The starting design was a 71-residue minibinder directed at a cupin domain-containing protein from Pseudomonadota.

Target sequence: MDPSCRMPRLVISGFGEHRRSMIAFDAPISSYKDYPEFQGLRVSDIWKATSLPTSLDVPVAANTHTVAPNIDAGLTGFNVRYIMFPPRSEYELHTTPTIDFIIITSGQIVAVMEDGEVVLKEGDIFIQRSTPHGWRNQKEQPCSMVLFITGAT

Starting binder sequence: SRFRLFPYFDYRNASKATKLMIILYFKSQGLNDEEILEALSEELSEEEKEELKALLKEAEEKGFDPDLFWF

All structures and effects described here came from computational prediction, and none was confirmed by experiment.

The binder's C-terminal loop lay against the target's strands, with its last residue, F71, among target L41, I83, F85, Y91 and W135. Beside it, binder W70 rested on target T96, T98 and I149. Binder A17, L20 and M21 in the first helix, together with F64 and L68, surrounded target F38. In the binder's N-terminal loop, Y8 reached target E114 and P132.

Round 1 introduced Y8→N, and predicted affinity rose. The tyrosine had packed on target E114 and P132 and hydrogen-bonded to E114, whereas the asparagine made no steady contact. Binder F6 now met target L93 and W70 met target L75, although binder D65 lost its salt bridge to target K48. Removing the ring may have let the loop settle better. This variant became the current lead.

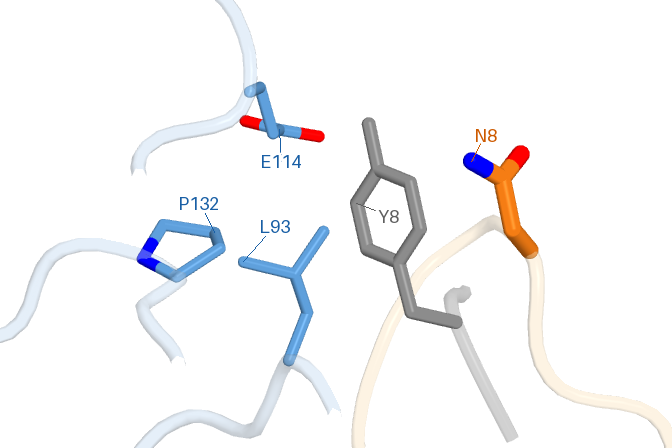
Y8→N near target L93, E114 and P132, with the old side chain gray, the new one orange and target residues blue. In every panel, a dashed line is a polar contact in that particular model; the description keeps to bonds found in a majority of the models.

In round 2, L5→A raised computed binding and was carried forward. The leucine had only grazed target H94 and T95, but the alanine's backbone hydrogen-bonded to T95, including to its main chain. Binder P7 settled on target L93, E114 and P132, while F6 left L93. The smaller side chain probably let the two backbones approach.

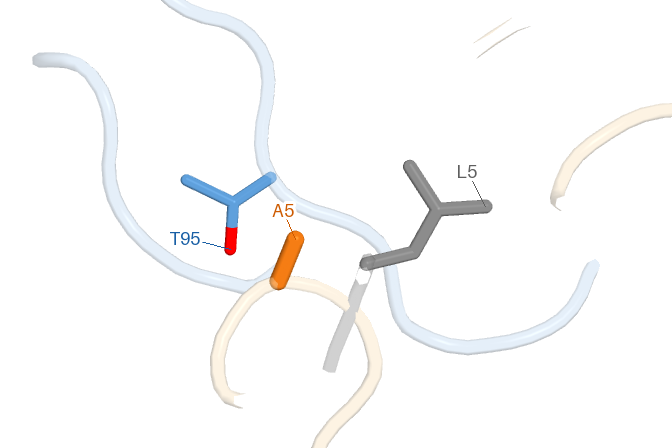
L5→A beside target T95.

Round 3 combined A17→S + F26→Y, and predicted affinity fell sharply. Binder residue 17 went from packing on target F38 to brushing E37 and F38, and residue 26 had no steady contact in either form. The hydrogen bonds from binder A5 to target T95 disappeared, as did P7's packing on target L93. This round could not separate the two edits.

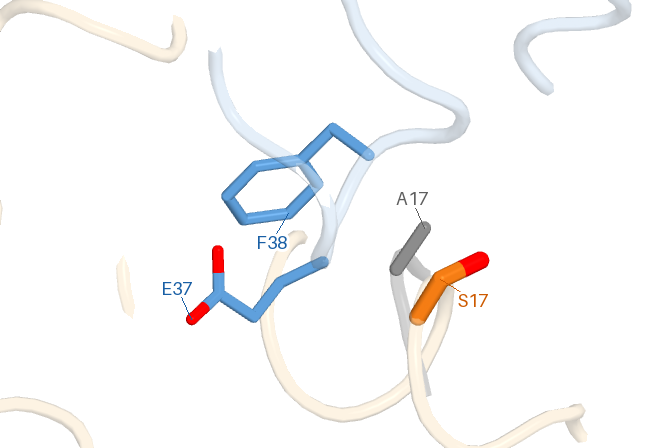
A17→S near target E37 and F38.

Round 4 tested A17→S alone, with essentially no change in computed binding. The serine kept the packing on target F38 and added a hydrogen bond to Q39, but was not retained. The previous loss therefore seemed to stem from F26→Y or the combination, perhaps through an effect on the binder's own fold.

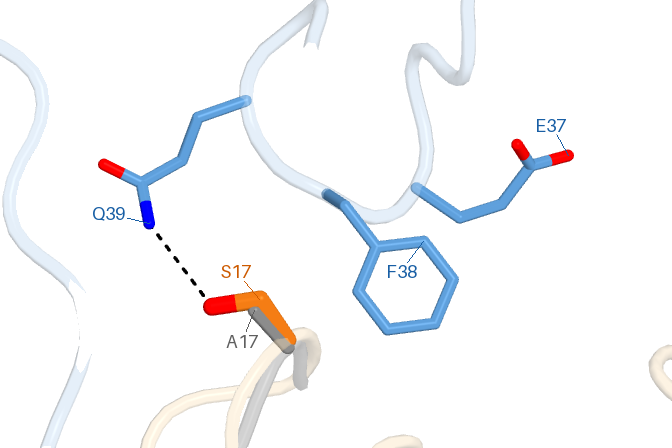
A17→S with target E37, F38 and Q39.

With P7→Y in round 5, computed binding dropped steeply. The proline had fitted against target L93, E114 and P132, while the tyrosine found no stable partner. The pose shifted, and hydrogen bonds from binder A5 to target T95 and from N8 to target E92 were lost. Proline's compact, rigid ring had likely held the loop in place.

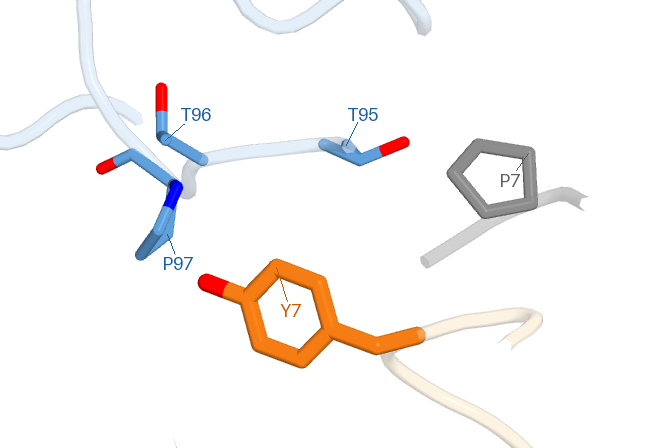
P7→Y near target T95, T96 and P97, with the old binder laid onto the new pose.

Round 6 paired A17→E + L20→K, and predicted affinity fell by a wide margin. Binder A17 had packed on target F38, and L20 on E37 and F38. The variant could not be placed reliably, so its contacts were unknown. Charged side chains plausibly suited this aromatic patch poorly, though neither edit could be blamed individually.

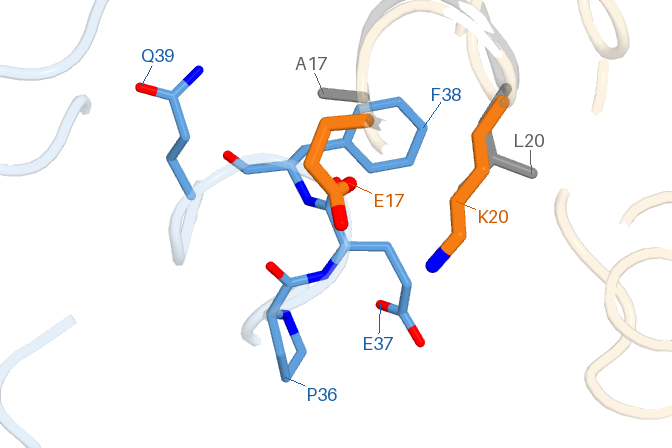
A17→E + L20→K near target E37, F38 and Q39, with the variant laid onto the earlier design's pose.

Round 7 restored the original tyrosine with N8→Y, and computed binding went far down. In place of the asparagine's hydrogen bond to target E92, the tyrosine bonded to E114 and packed on L93, T95, E114 and P132. However, the pose moved, binder A5 lost its bonds to target T95, and P7 left target L93. The ring apparently competed with P7 for the same surface, so a residue making more contacts still served the loop less well.

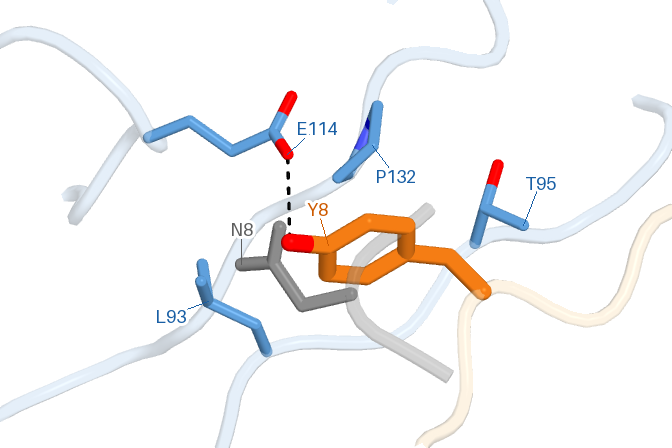
N8→Y with target L93, T95, E114 and P132, with the old binder laid onto the new pose.

In round 8, F64→V + F71→L caused a large fall in predicted affinity. Binder F64 had covered target Y35, E37 and F38, and F71 had filled the pocket around target I83, F85 and Y91. No dependable binding arrangement emerged. Shrinking both hydrophobic anchors probably removed too much packing, but their shares were unresolved.

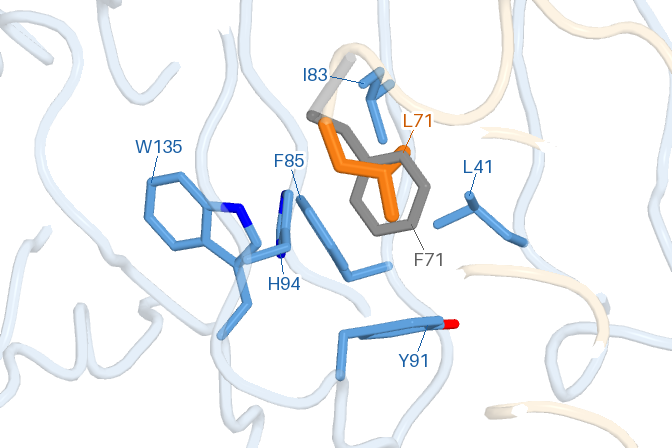
F71→L among target L41, I83, F85, Y91, H94 and W135.

Computed binding went up with D67→H in round 9, giving a new lead. The aspartate had formed salt bridges with target K48 and R81, but also sat near the like-charged D45. The histidine instead packed on target I71, as did binder W70. Relief of repulsion and the added packing may have outweighed the lost salt bridges.

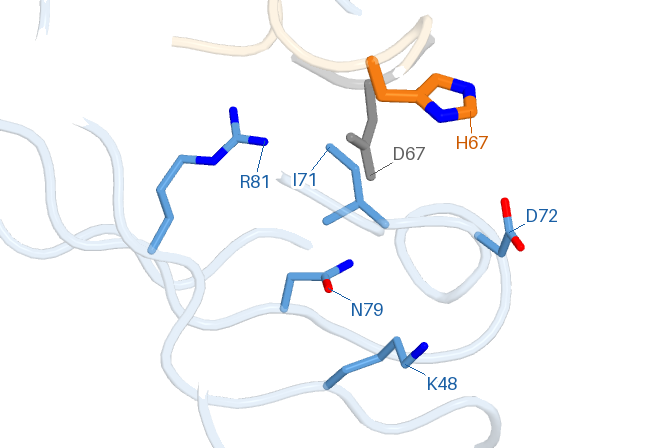
D67→H near target K48, I71, D72, N79 and R81.

Round 10 made E58→H in the third helix, and predicted affinity held steady. An unfavorable approach to target E37 became a hydrogen bond and packing. Meanwhile, binder K62 stopped packing on E37 and F64 on target F38, possibly cancelling the benefit. The current lead was unchanged.

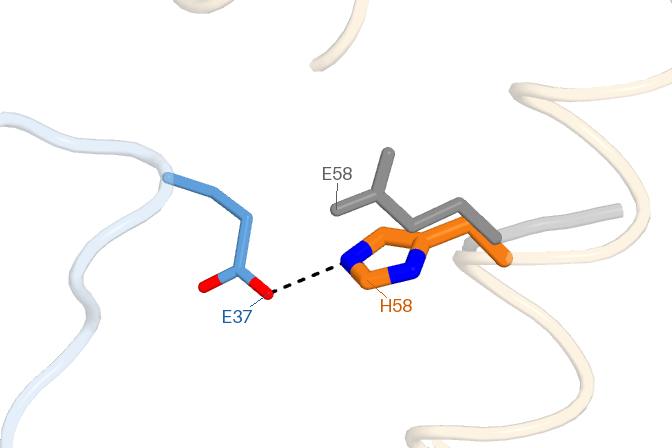
E58→H beside target E37.

Round 11 applied F71→L alone, which lowered computed binding. The leucine preserved the backbone hydrogen bonds to target H94, H133 and W135, but packed only on F85 and Y91, giving up L41, I83, H94 and W135. It was probably too short to fill the pocket.

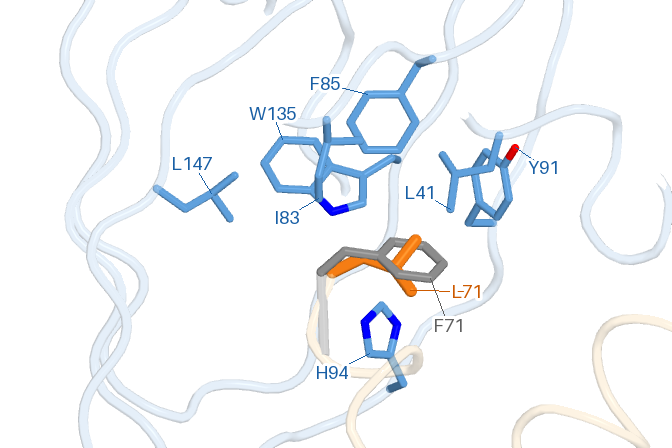
F71→L among target L41, I83, F85, Y91, H94 and W135.

Predicted affinity also fell after W70→N in round 12. The tryptophan had spanned target I71, L75, T96, P97, T98 and I149. The asparagine kept only the packing on T96 and the backbone hydrogen bond to R81, suggesting that a small polar group could not cover this broad, largely nonpolar surface.

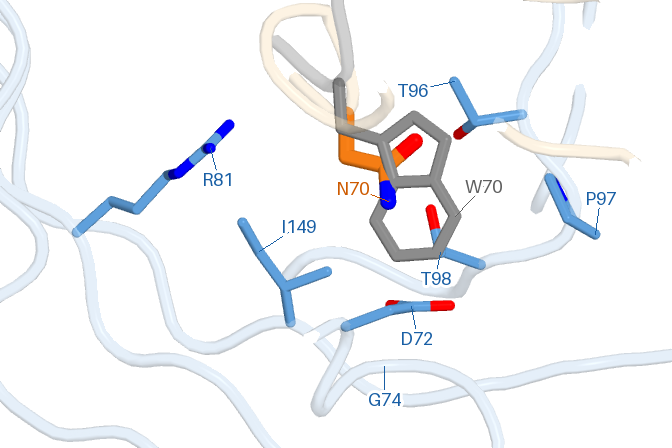
W70→N near target R81, T96, P97, T98 and I149.

Round 13 repeated A17→S on the current lead, and computed binding stayed level. The serine again packed on target F38 and hydrogen-bonded to Q39. A bond that merely replaced one to water could explain the lack of gain, and the edit was set aside.

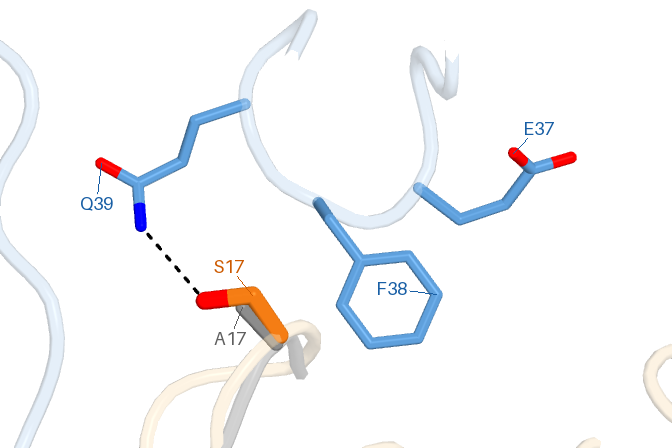
A17→S with target E37, F38 and Q39.

In round 14, F9→V reduced predicted affinity. The phenylalanine had no steady target contact in the current lead, and the valine only skimmed target E92. Binder W70 left target I71, and D65 moved near target D45 and R81, but these distant changes did not clearly explain the loss.

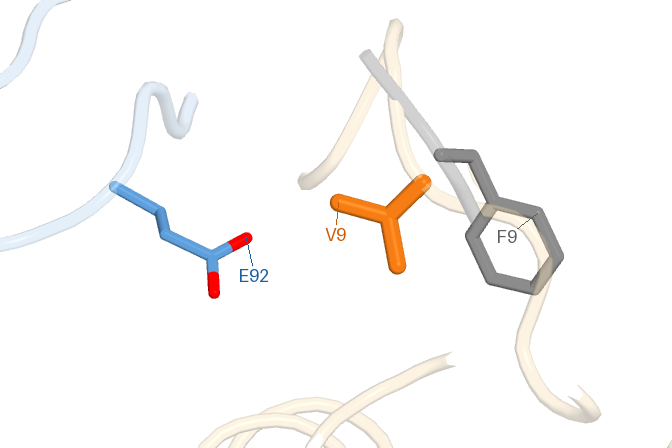
F9→V near target E92.

Round 15 joined A17→S + F71→M, and computed binding went up, so both edits entered the lead. The serine only lightly touched target E37, F38 and Q39. The methionine no longer packed on target H94 or W135, but kept the backbone hydrogen bonds and, unlike leucine, reached L41 and I83 as well as F85 and Y91. Since A17→S alone had been neutral, the long, flexible methionine was the likelier source of the gain, though it was not tested separately.

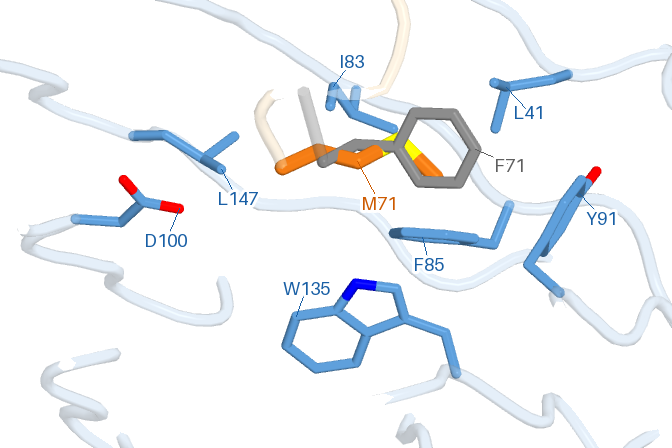
F71→M among target L41, I83, F85, Y91 and W135.

With F64→L in round 16, predicted affinity declined. The leucine still met target Y35 and F38 but no longer E37, and binder F69 lost its packing on target L41. A flat ring seemed to cover this aromatic patch better than a branched chain.

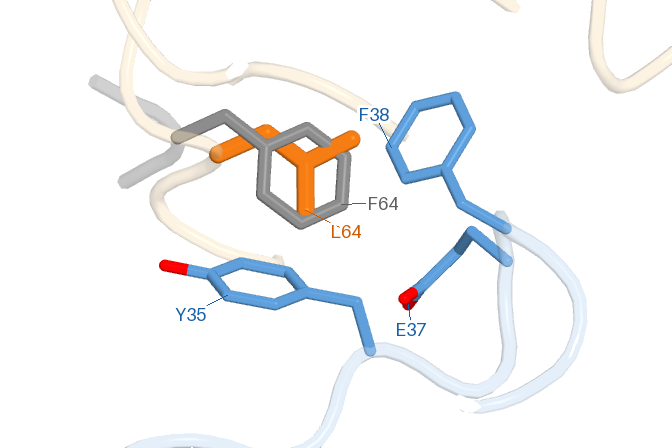
F64→L against target Y35, E37 and F38.

Round 17 introduced Q29→Y in the first helix, and computed binding went down. The glutamine had made no steady contact, while the tyrosine reached target P97. However, binder A5 lost a hydrogen bond to target T95, P7 left target E114 and T18 left target E92. The added bulk may have pushed these established contacts apart.

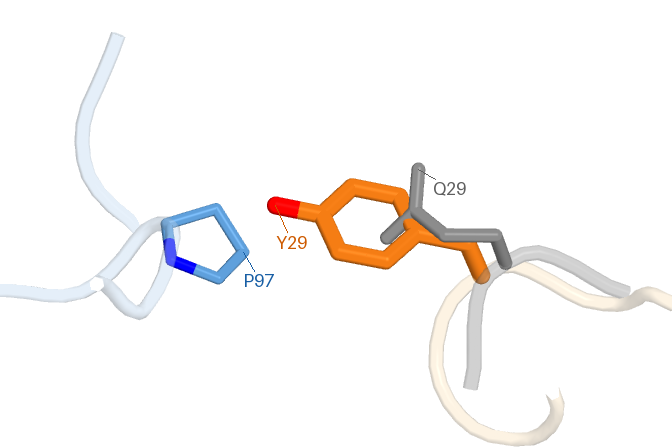
Q29→Y beside target P97.

Round 18 revisited F9→V, and predicted affinity was about the same. This time the valine packed on target E92, where the phenylalanine had no steady contact, while binder L24 left target F38 and F69 left target L41. The edit's effect appeared to depend on the surrounding sequence, and it was not kept.

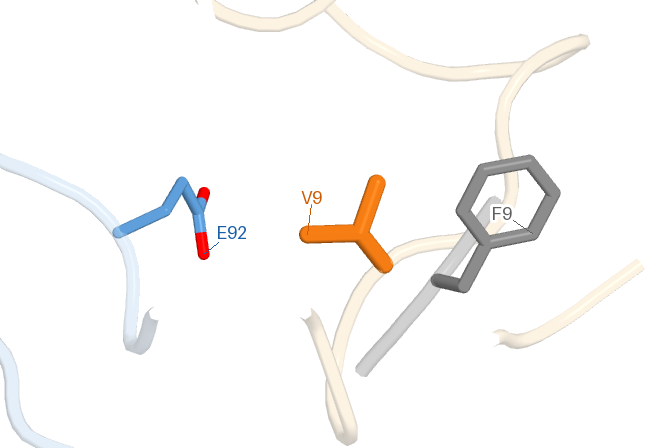
F9→V near target E92.

In round 19, P7→R lowered computed binding. The arginine packed on target E114 and formed a salt bridge with it, but gave up the proline's contacts with L93 and P132. Binder A5 also lost a hydrogen bond to target T95. As with tyrosine here, the loop seemed to need proline's shape more than a larger side chain.

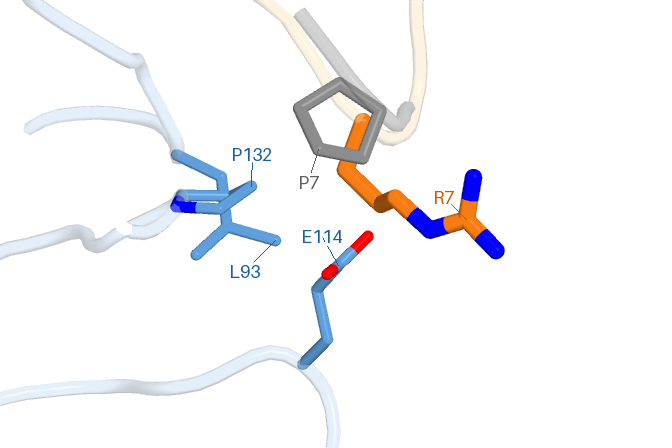
P7→R with target L93, E114 and P132.

The best design overall came from round 15 and carried L5→A + Y8→N + A17→S + D67→H + F71→M. Its interface was confidently modelled, and its predicted affinity was far above that of the starting design.

Final binder sequence: SRFRAFPNFDYRNASKSTKLMIILYFKSQGLNDEEILEALSEELSEEEKEELKALLKEAEEKGFDPHLFWM

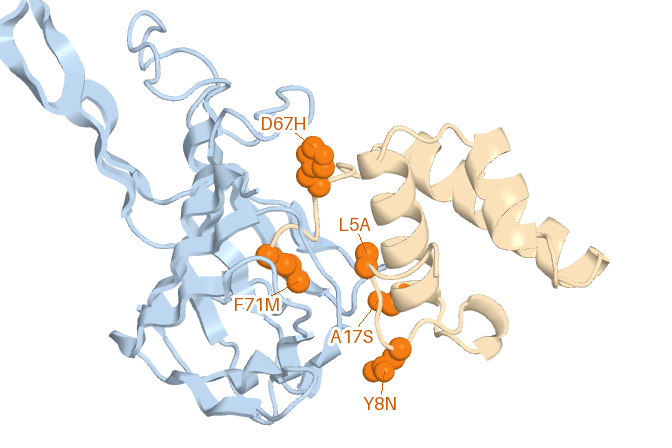
The final complex, with the target pale blue, the binder pale orange and side chains that differ from the start as orange spheres.

The predictions favored a binder anchored by its C-terminal loop. Position 71 needed a hydrophobic side chain long enough to reach target L41 and I83 as well as F85 and Y91, with methionine in the best design and leucine falling short. Tryptophan at 70 suited the surface around target L75 and T96 to T98, and phenylalanine at 64 suited target Y35, E37 and F38. Histidine was preferred to aspartate at 67, near target D45. Around target F38, the favored helix had a small residue at 17 and nonpolar L20 and M21. In the N-terminal loop, alanine at 5, proline at 7 and asparagine at 8 went with backbone bonding to target T95 and packing on L93, E114 and P132. The predictions argued against bulk at binder positions 5, 7, 8 and 29, charging 17 and 20 together, combining Y26 with S17, and shrinking the aromatics at 64 and 70. Extra hydrogen bonds or salt bridges brought no computed gain when they cost existing packing.